User: The target is a bacterial superoxide dismutase, possibly just one domain: MKILAYDNFKPGVTLDDLRPYLRDEVSNVWRLWKAGIVRENYARADVGGVIIVFELDSVEQAMRYTDDFPLSKAGLLEWHFIAFDAPLPLEFLFDPSVDIAKPWDRTAA

The starting binder is a nanobody: QLQLVESGGGLVQAGGSMRLSCAASRNLFYYEMGWHRQAPGKQRELVAKIDMLYSDYADSVKGRFTISRDNTKNTVYLQMNSLKVEDTAVYYCAAYDLLEDKTYWGQGTQVTVSS

Computed backbone of the complex, before any changes:
């Protein structure tokens, strides 16, 4: 199961509050990436923050990992979670009974 | 290796406006970005800075200059309004790497304010 996690800095957080933890924060993400727990990591383009895509069994598992991040333990972040998966398994395109050249105008399920 | 390229400098009349741009070769999330300036015979001084949290300004430019960033373009801007002759300087983009404690500088762009 995939979980999208994204964070916000809490109000009043300063750069001096963050600096002691930043290197360990990045190192922790890399360690989880190597372990296959974090699949993707991005900087947010809208505000200061990051996006993490987890491969885990539940949102509760993802919450335990994000709670253990140095910035989270220091009380500097808020995390938000969205479980997601692919809406359509693309493997059906290789099913010989499927004609992908025909229009997808199917209203009878 | 972070590369920084400034643009937007030139000649402007006092009271006018100008926008400087600093294009970076990679994402700037873990950087404190700054604009510095150096007038002839003077020391380089911080004008404005921006990080993942806040922006801040030198007292001499507050209310006239605005630093901003476009994270989708890896670009930092300095909007300069109500320009004065004393704003004449070479303006440098700087990036401080918060993880590696290393500073990168652009080549600078000349801003000349005529009376």
């Amino acid at each position: 199961m995939k979980i999208l996690a994204y964070d916000n800095f809490k109000p009043g957080v300063t750069l001096d509050d963050l600096r002691p933890y930043l290197r360990d924060e990045v190192s922790n993400v890399w360690r989880l990436w190597k372990a296959g727990i974090v699949r993707e990591n991005y900087a947010r383009a809208d505000v200061g923050g990051v996006i993490i895509v987890f491969e885990l069994d539940s949102v509760e598992q993802a919450m335990r990992y994000t709670d253990d991040f140095p910035l989270s333990k220091a009380g500097l972040l808020e995390w938000h979670f969205i479980a997601f998966d692919a809406p359509l398994p693309l493997e059906f395109l290789f099913d010989p009974s499927v004609d992908i050249a025909k229009p997808w105008d199917r209203t009878a399920a | 290796q972070l590369q920084l390229v400034e643009s937007g400098g030139g000649l402007v009349q006092a009271g006018g406006s100008m926008r400087l741009s600093c294009a970076a070769s990679r994402n700037l999330f873990y950087y404190e970005m700054g604009w510095h300036r150096q007038a002839p015979g003077k020391q380089r001084e911080l004008v404005a800075k921006i990080d993942m949290l806040y922006s801040d300004y030198a007292d001499s430019v507050k209310g006239r200059f605005t630093i901003s960033r476009d994270n989708t373009k890896n670009t930092v801007y300095l909007q300069m309004n109500s320009l004065k002759v004393e704003d004449t300087a070479v303006y440098y983009c700087a990036a401080y790497d918060l993880l590696e404690d290393k500073t990168y500088w652009g080549q600078g762009t000349q801003v000349t304010v005529s009376s």

Where do they meet?

Advisor: Numbering each chain sequentially, the binder's CDR1 lies against target V26, A43 and G48 to V50. CDR2 covers a largely hydrophobic patch of target F9, V13, T14, L15 and L18, while CDR3 meets helical residues L15, R19, L22, R23 and V26. Both structures and binding effects are computed rather than measured, and may be mistaken.

User: Does the binder's L99→S variant weaken or strengthen the association?

Advisor: It weakens it greatly, by prediction. In CDR3, L99 rests on target L22 and V26, and its backbone hydrogen-bonds to R23. Serine yields no reliable pose, plausibly because it is too small and polar to cover that surface.

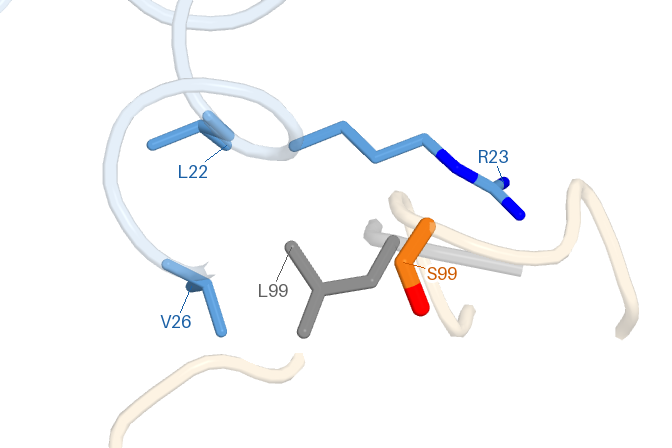
L99→S overlaid on the earlier pose, with the old side chain gray, the new one orange, and target L22, R23 and V26 blue. Only one of the repeated predictions is pictured each time, with dashes for its possible hydrogen bonds; some don't hold up in repeat predictions, and the text doesn't count them.

User: Which direction does binding move with L99→V?

Advisor: Downward, in the model. Valine stays hydrophobic, but the binder's placement becomes uncertain. A shorter side chain may not reach target L22 and V26 as leucine does.

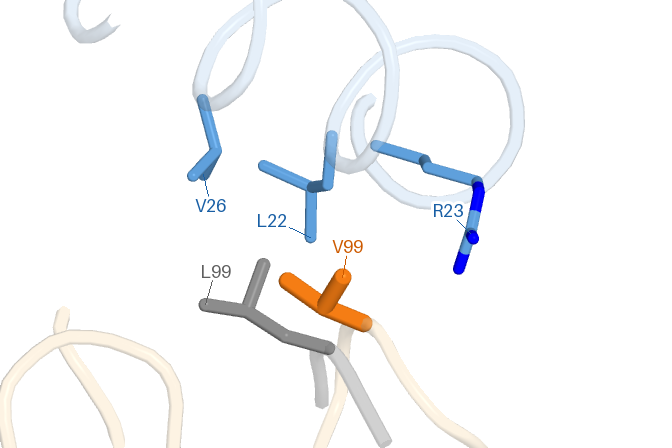
L99→V beside target L22, R23 and V26.

User: After F29→Y, does binding go down?

Advisor: No, predicted binding goes up, making this the incumbent, the best design so far. This CDR1 ring keeps target A43, G49 and V50, loses G48, and adds a hydrogen bond to the G49 backbone. That bond probably explains the gain, even as binder Y54 stops packing against target V13.

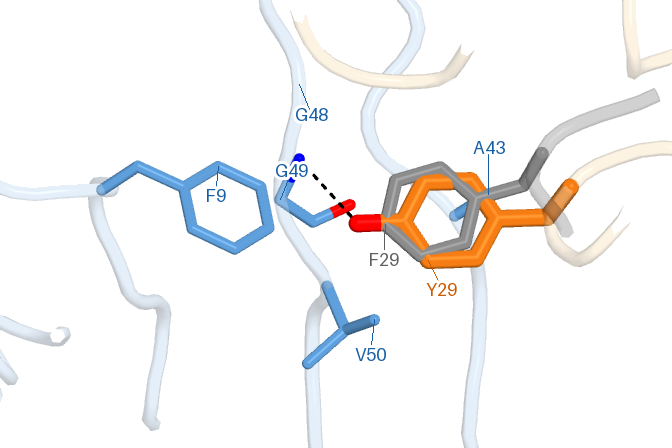
F29→Y with target F9, A43, G48, G49 and V50.

User: Can Y30→V out-bind the incumbent?

Advisor: No, it is predicted to fall far short. Y30 in CDR1 leans on target L22 and V26, and valine leaves no dependable pose. The ring's reach seems to matter.

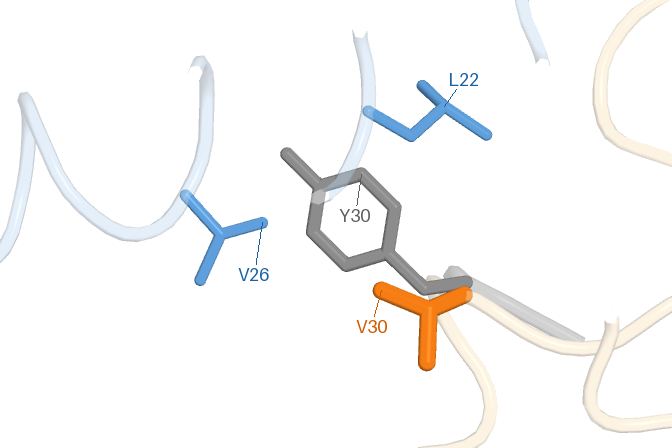
Y30→V superimposed on the earlier pose, near target L22 and V26.

User: Does the nanobody bind better with L99→Y?

Advisor: No, much worse in the prediction. Leucine's fit against target L22 and V26 gives way to an uncertain placement. With smaller and larger replacements both losing, the spot appears selective for shape.

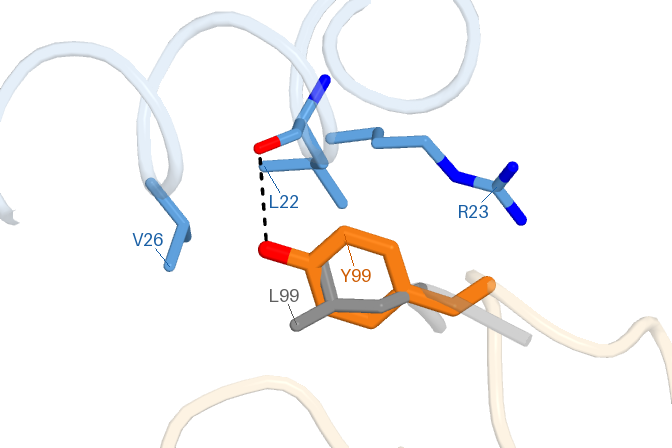
L99→Y alongside target L22, R23 and V26.

User: Does Y54→G + K102→E weaken or strengthen the association?

Advisor: It strengthens the modelled association, and both changes carry forward. Glycine gives up the hydrogen bond from CDR2's Y54 to the target V13 backbone, while position 102 in CDR3 has no lasting contact before or after. Elsewhere, binder E100 gains a salt bridge to target R23. A more negative CDR3 may suit the target's arginines, but neither change can be credited alone.

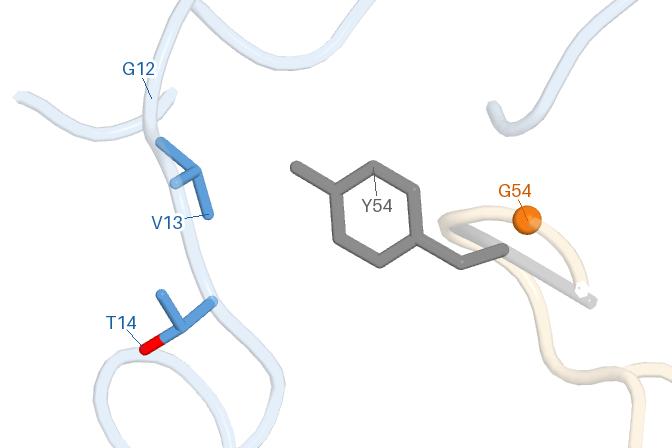
Y54→G near target G12, V13 and T14.

User: Which way does binding move with L53→T?

Advisor: Upward, as computed, so threonine is kept. Leucine in this CDR2 position touches target F9, V13, T14, L15 and L18; threonine retains F9, T14 and L18. The lost contacts do not explain a gain, though a compact side chain may fit more easily.

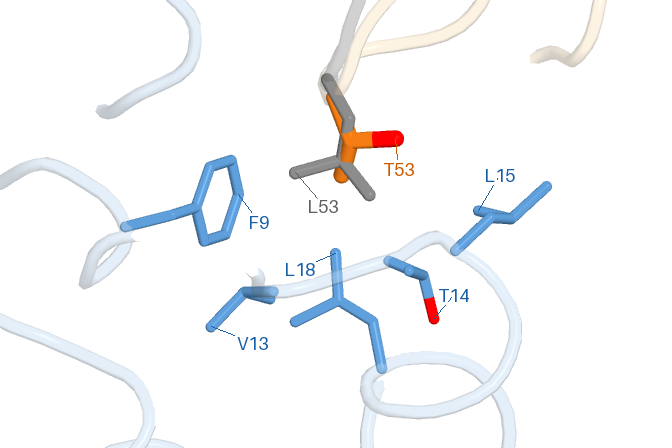
L53→T among target F9, V13, T14, L15 and L18.

User: Does binding drop after D51→I?

Advisor: Yes, predicted binding drops sharply. D51 in CDR2 sits against target L15, yet isoleucine, seemingly a natural partner for leucine, produces no trustworthy pose. That contact alone does not account for the loss.

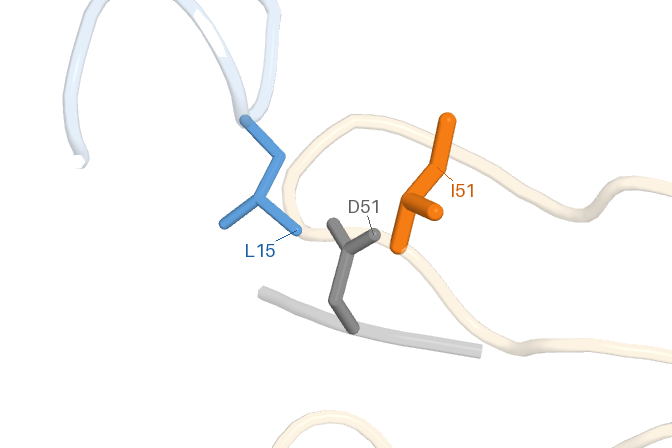
D51→I placed on the earlier pose beside target L15.

User: Can Y96→L out-bind the incumbent?

Advisor: Yes, it is predicted to, and it takes over. Y96 in CDR3 hydrogen-bonds to target R19, which leucine only grazes. However, binder L98 now contacts R19 and binder D101 forms a salt bridge with it. Removing the ring may free the arginine for better partners.

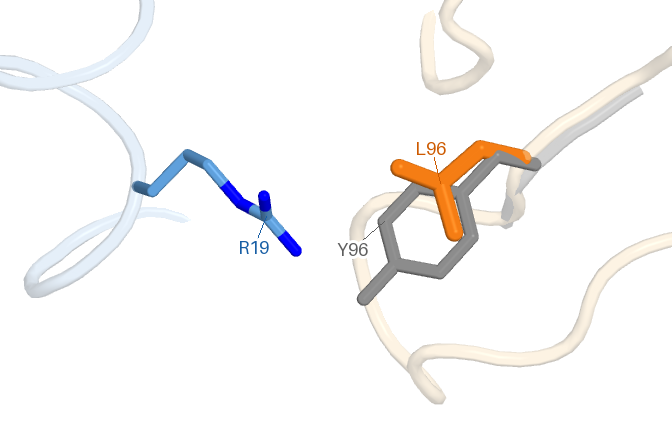
Y96→L next to target R19.

User: Is binding better with Y29→D + Y30→L?

Advisor: No, it is expected to be far worse. Aspartate merely brushes target A43, losing G49, V50 and the backbone hydrogen bond. L30 still reaches target V26, and binder L99 gains contact with target R23. The losses point toward position 29, but the two changes are not separated.

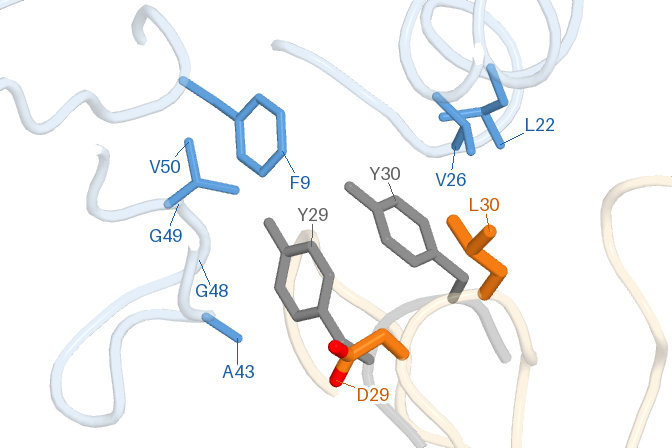
Y29→D + Y30→L with target F9, L22, V26, A43, G48, G49 and V50.

User: Does Y31→F + E100→L weaken or strengthen the association?

Advisor: Neither, by prediction, so the incumbent stays. Position 31 in CDR1 makes no persistent contact with either ring. L100 trades the salt bridge to target R23 for a glancing touch, while binder T53 picks up target V13. That bridge seems dispensable.

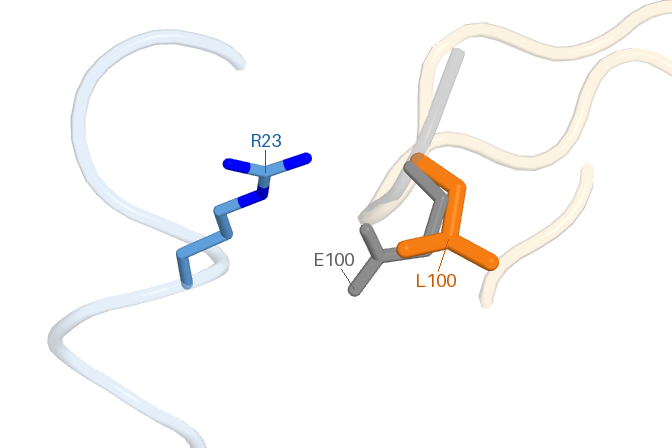
E100→L beside target R23.

User: Where does binding go with Y29→L?

Advisor: Steeply downward, in the model. Leucine holds target A43 but loses G49, V50 and the hydrogen bond. New contacts from binder Y30, T53 and N71, to target L22, V13 and the R44 backbone respectively, do not compensate. Hydrophobicity alone apparently cannot replace tyrosine's ring and hydroxyl.

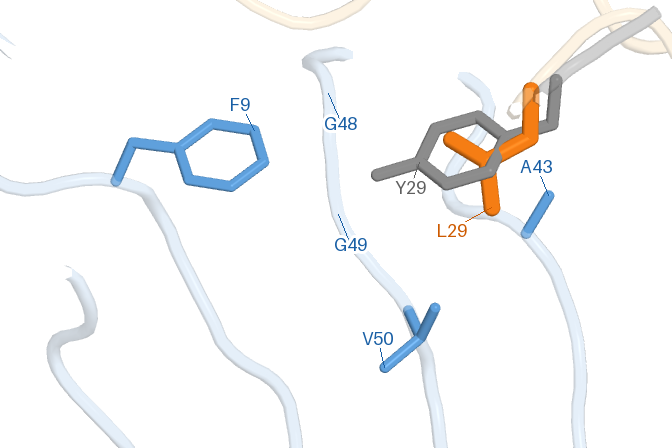
Y29→L near target F9, A43, G48, G49 and V50.

User: After T53→M, does binding fall?

Advisor: Yes, computed binding falls. Methionine keeps target F9 and L18 and exchanges T14 for V13 and L15. Meanwhile binder M52 loses target F9, and binder Y29 stops packing against target G49. As with leucine here, extra bulk may disturb the surrounding fit.

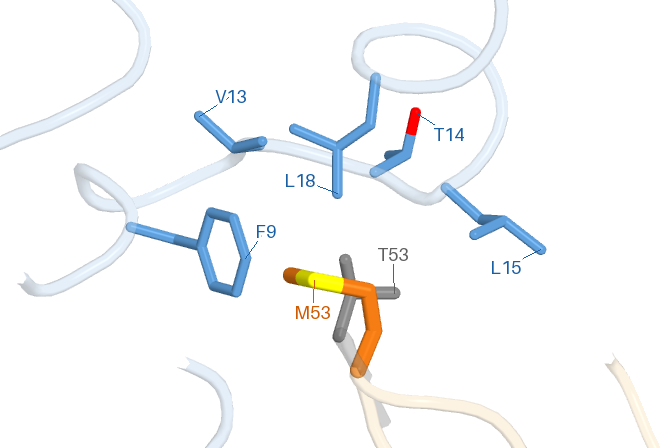
T53→M amid target F9, V13, T14, L15 and L18.

User: Can Y30→V, made on the present incumbent, out-bind it?

Advisor: No, the prediction again falls far short. Tyrosine touches target V26, whereas valine has no stable contact, and binder L98 also loses target R19. Valine again looks too short.

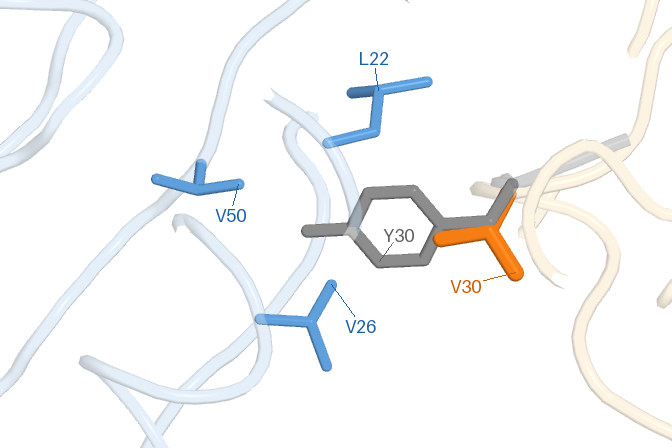
Y30→V with target L22, V26 and V50.

User: Does the nanobody bind better with E100→W?

Advisor: No, about the same as modelled, so E100 stays. Tryptophan lies against target R23 in place of the salt bridge. Aromatic rings can pair well with arginine, but the earlier tie involving leucine suggests this position is simply tolerant.

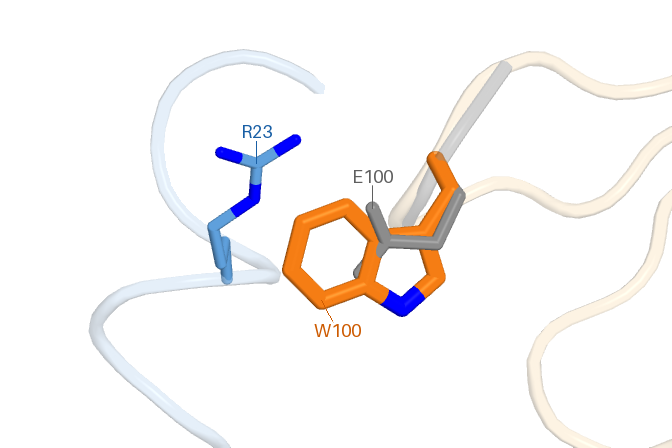
E100→W next to target R23.

User: Does D51→L weaken or strengthen the association?

Advisor: It greatly weakens the predicted association. Aspartate touches target L15, while leucine, like isoleucine, leaves the pose unresolved. Aspartate's size or polarity may support the shape of CDR2, although the contacts do not show this.

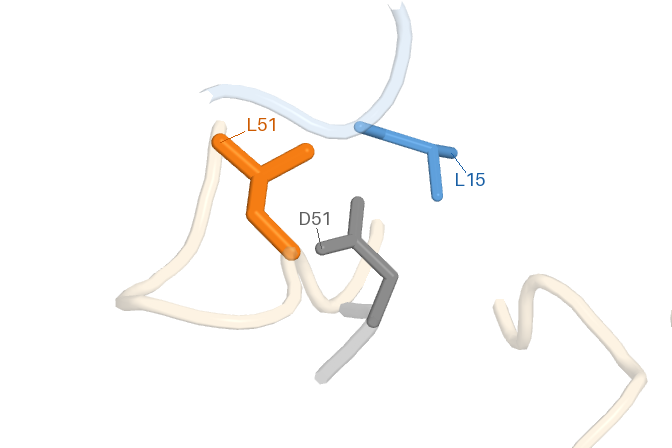
D51→L overlaid on the earlier pose near target L15.

User: Which direction does binding move with Y29→F + L98→Y?

Advisor: Far downward, by prediction, with no convincing pose. Phenylalanine lacks the hydroxyl for bonding to the target G49 backbone, and tyrosine may crowd the space where CDR3's L98 meets target L15, R19 and L22. F29 ranks below Y29 in the earlier comparison, but the share due to L98→Y is unknown.

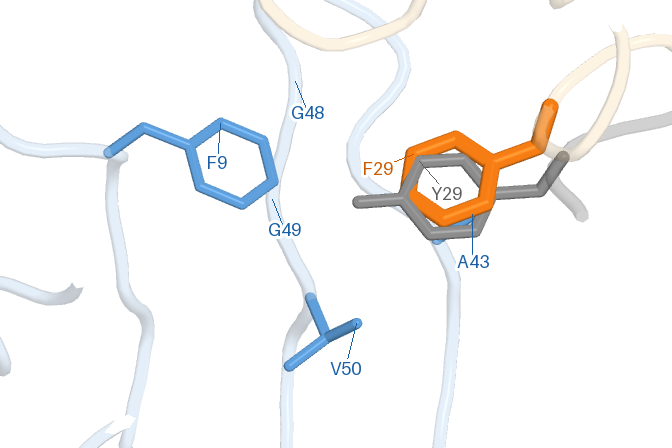
Y29→F beside target F9, A43, G48, G49 and V50.

User: Which design is best overall?

Advisor: The one carrying F29→Y + L53→T + Y54→G + Y96→L + K102→E. It is predicted to bind far better than the start, with moderate confidence in its interface.

Its sequence is: QLQLVESGGGLVQAGGSMRLSCAASRNLYYYEMGWHRQAPGKQRELVAKIDMTGSDYADSVKGRFTISRDNTKNTVYLQMNSLKVEDTAVYYCAALDLLEDETYWGQGTQVTVSS

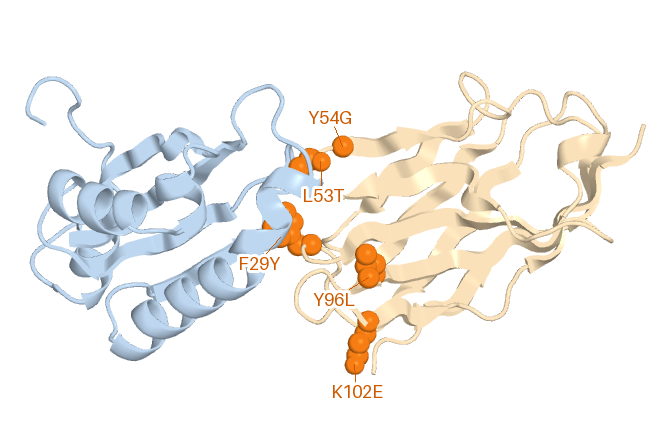
The whole final complex, with the target pale blue, the binder pale orange, and side chains that differ from the start as orange spheres.

User: What does this target want from a binder?

Advisor: The predictions favor well-fitted hydrophobic contacts with a few polar partners. In CDR1, that means tyrosine at 29, covering target A43 and V50 and bonding to the G49 backbone, and tyrosine at 30, reaching target V26. In CDR2, they favor aspartate at 51 beside target L15 and a compact threonine at 53, which joins binder M52 over target F9 and L18.

In CDR3, leucines at 98 and 99 cover the target's helical surface, and leucine rather than tyrosine at 96 seems to let binder D101 pair with target R19. Binder E100 pairs with target R23 but appears replaceable, and binder G54 and E102 are supported only together.

The changes to avoid are leucine at 29, valine at 30, leucine or isoleucine at 51, longer hydrophobic side chains at 53, and serine, valine or tyrosine at 99, along with the pairs Y29→D + Y30→L and Y29→F + L98→Y.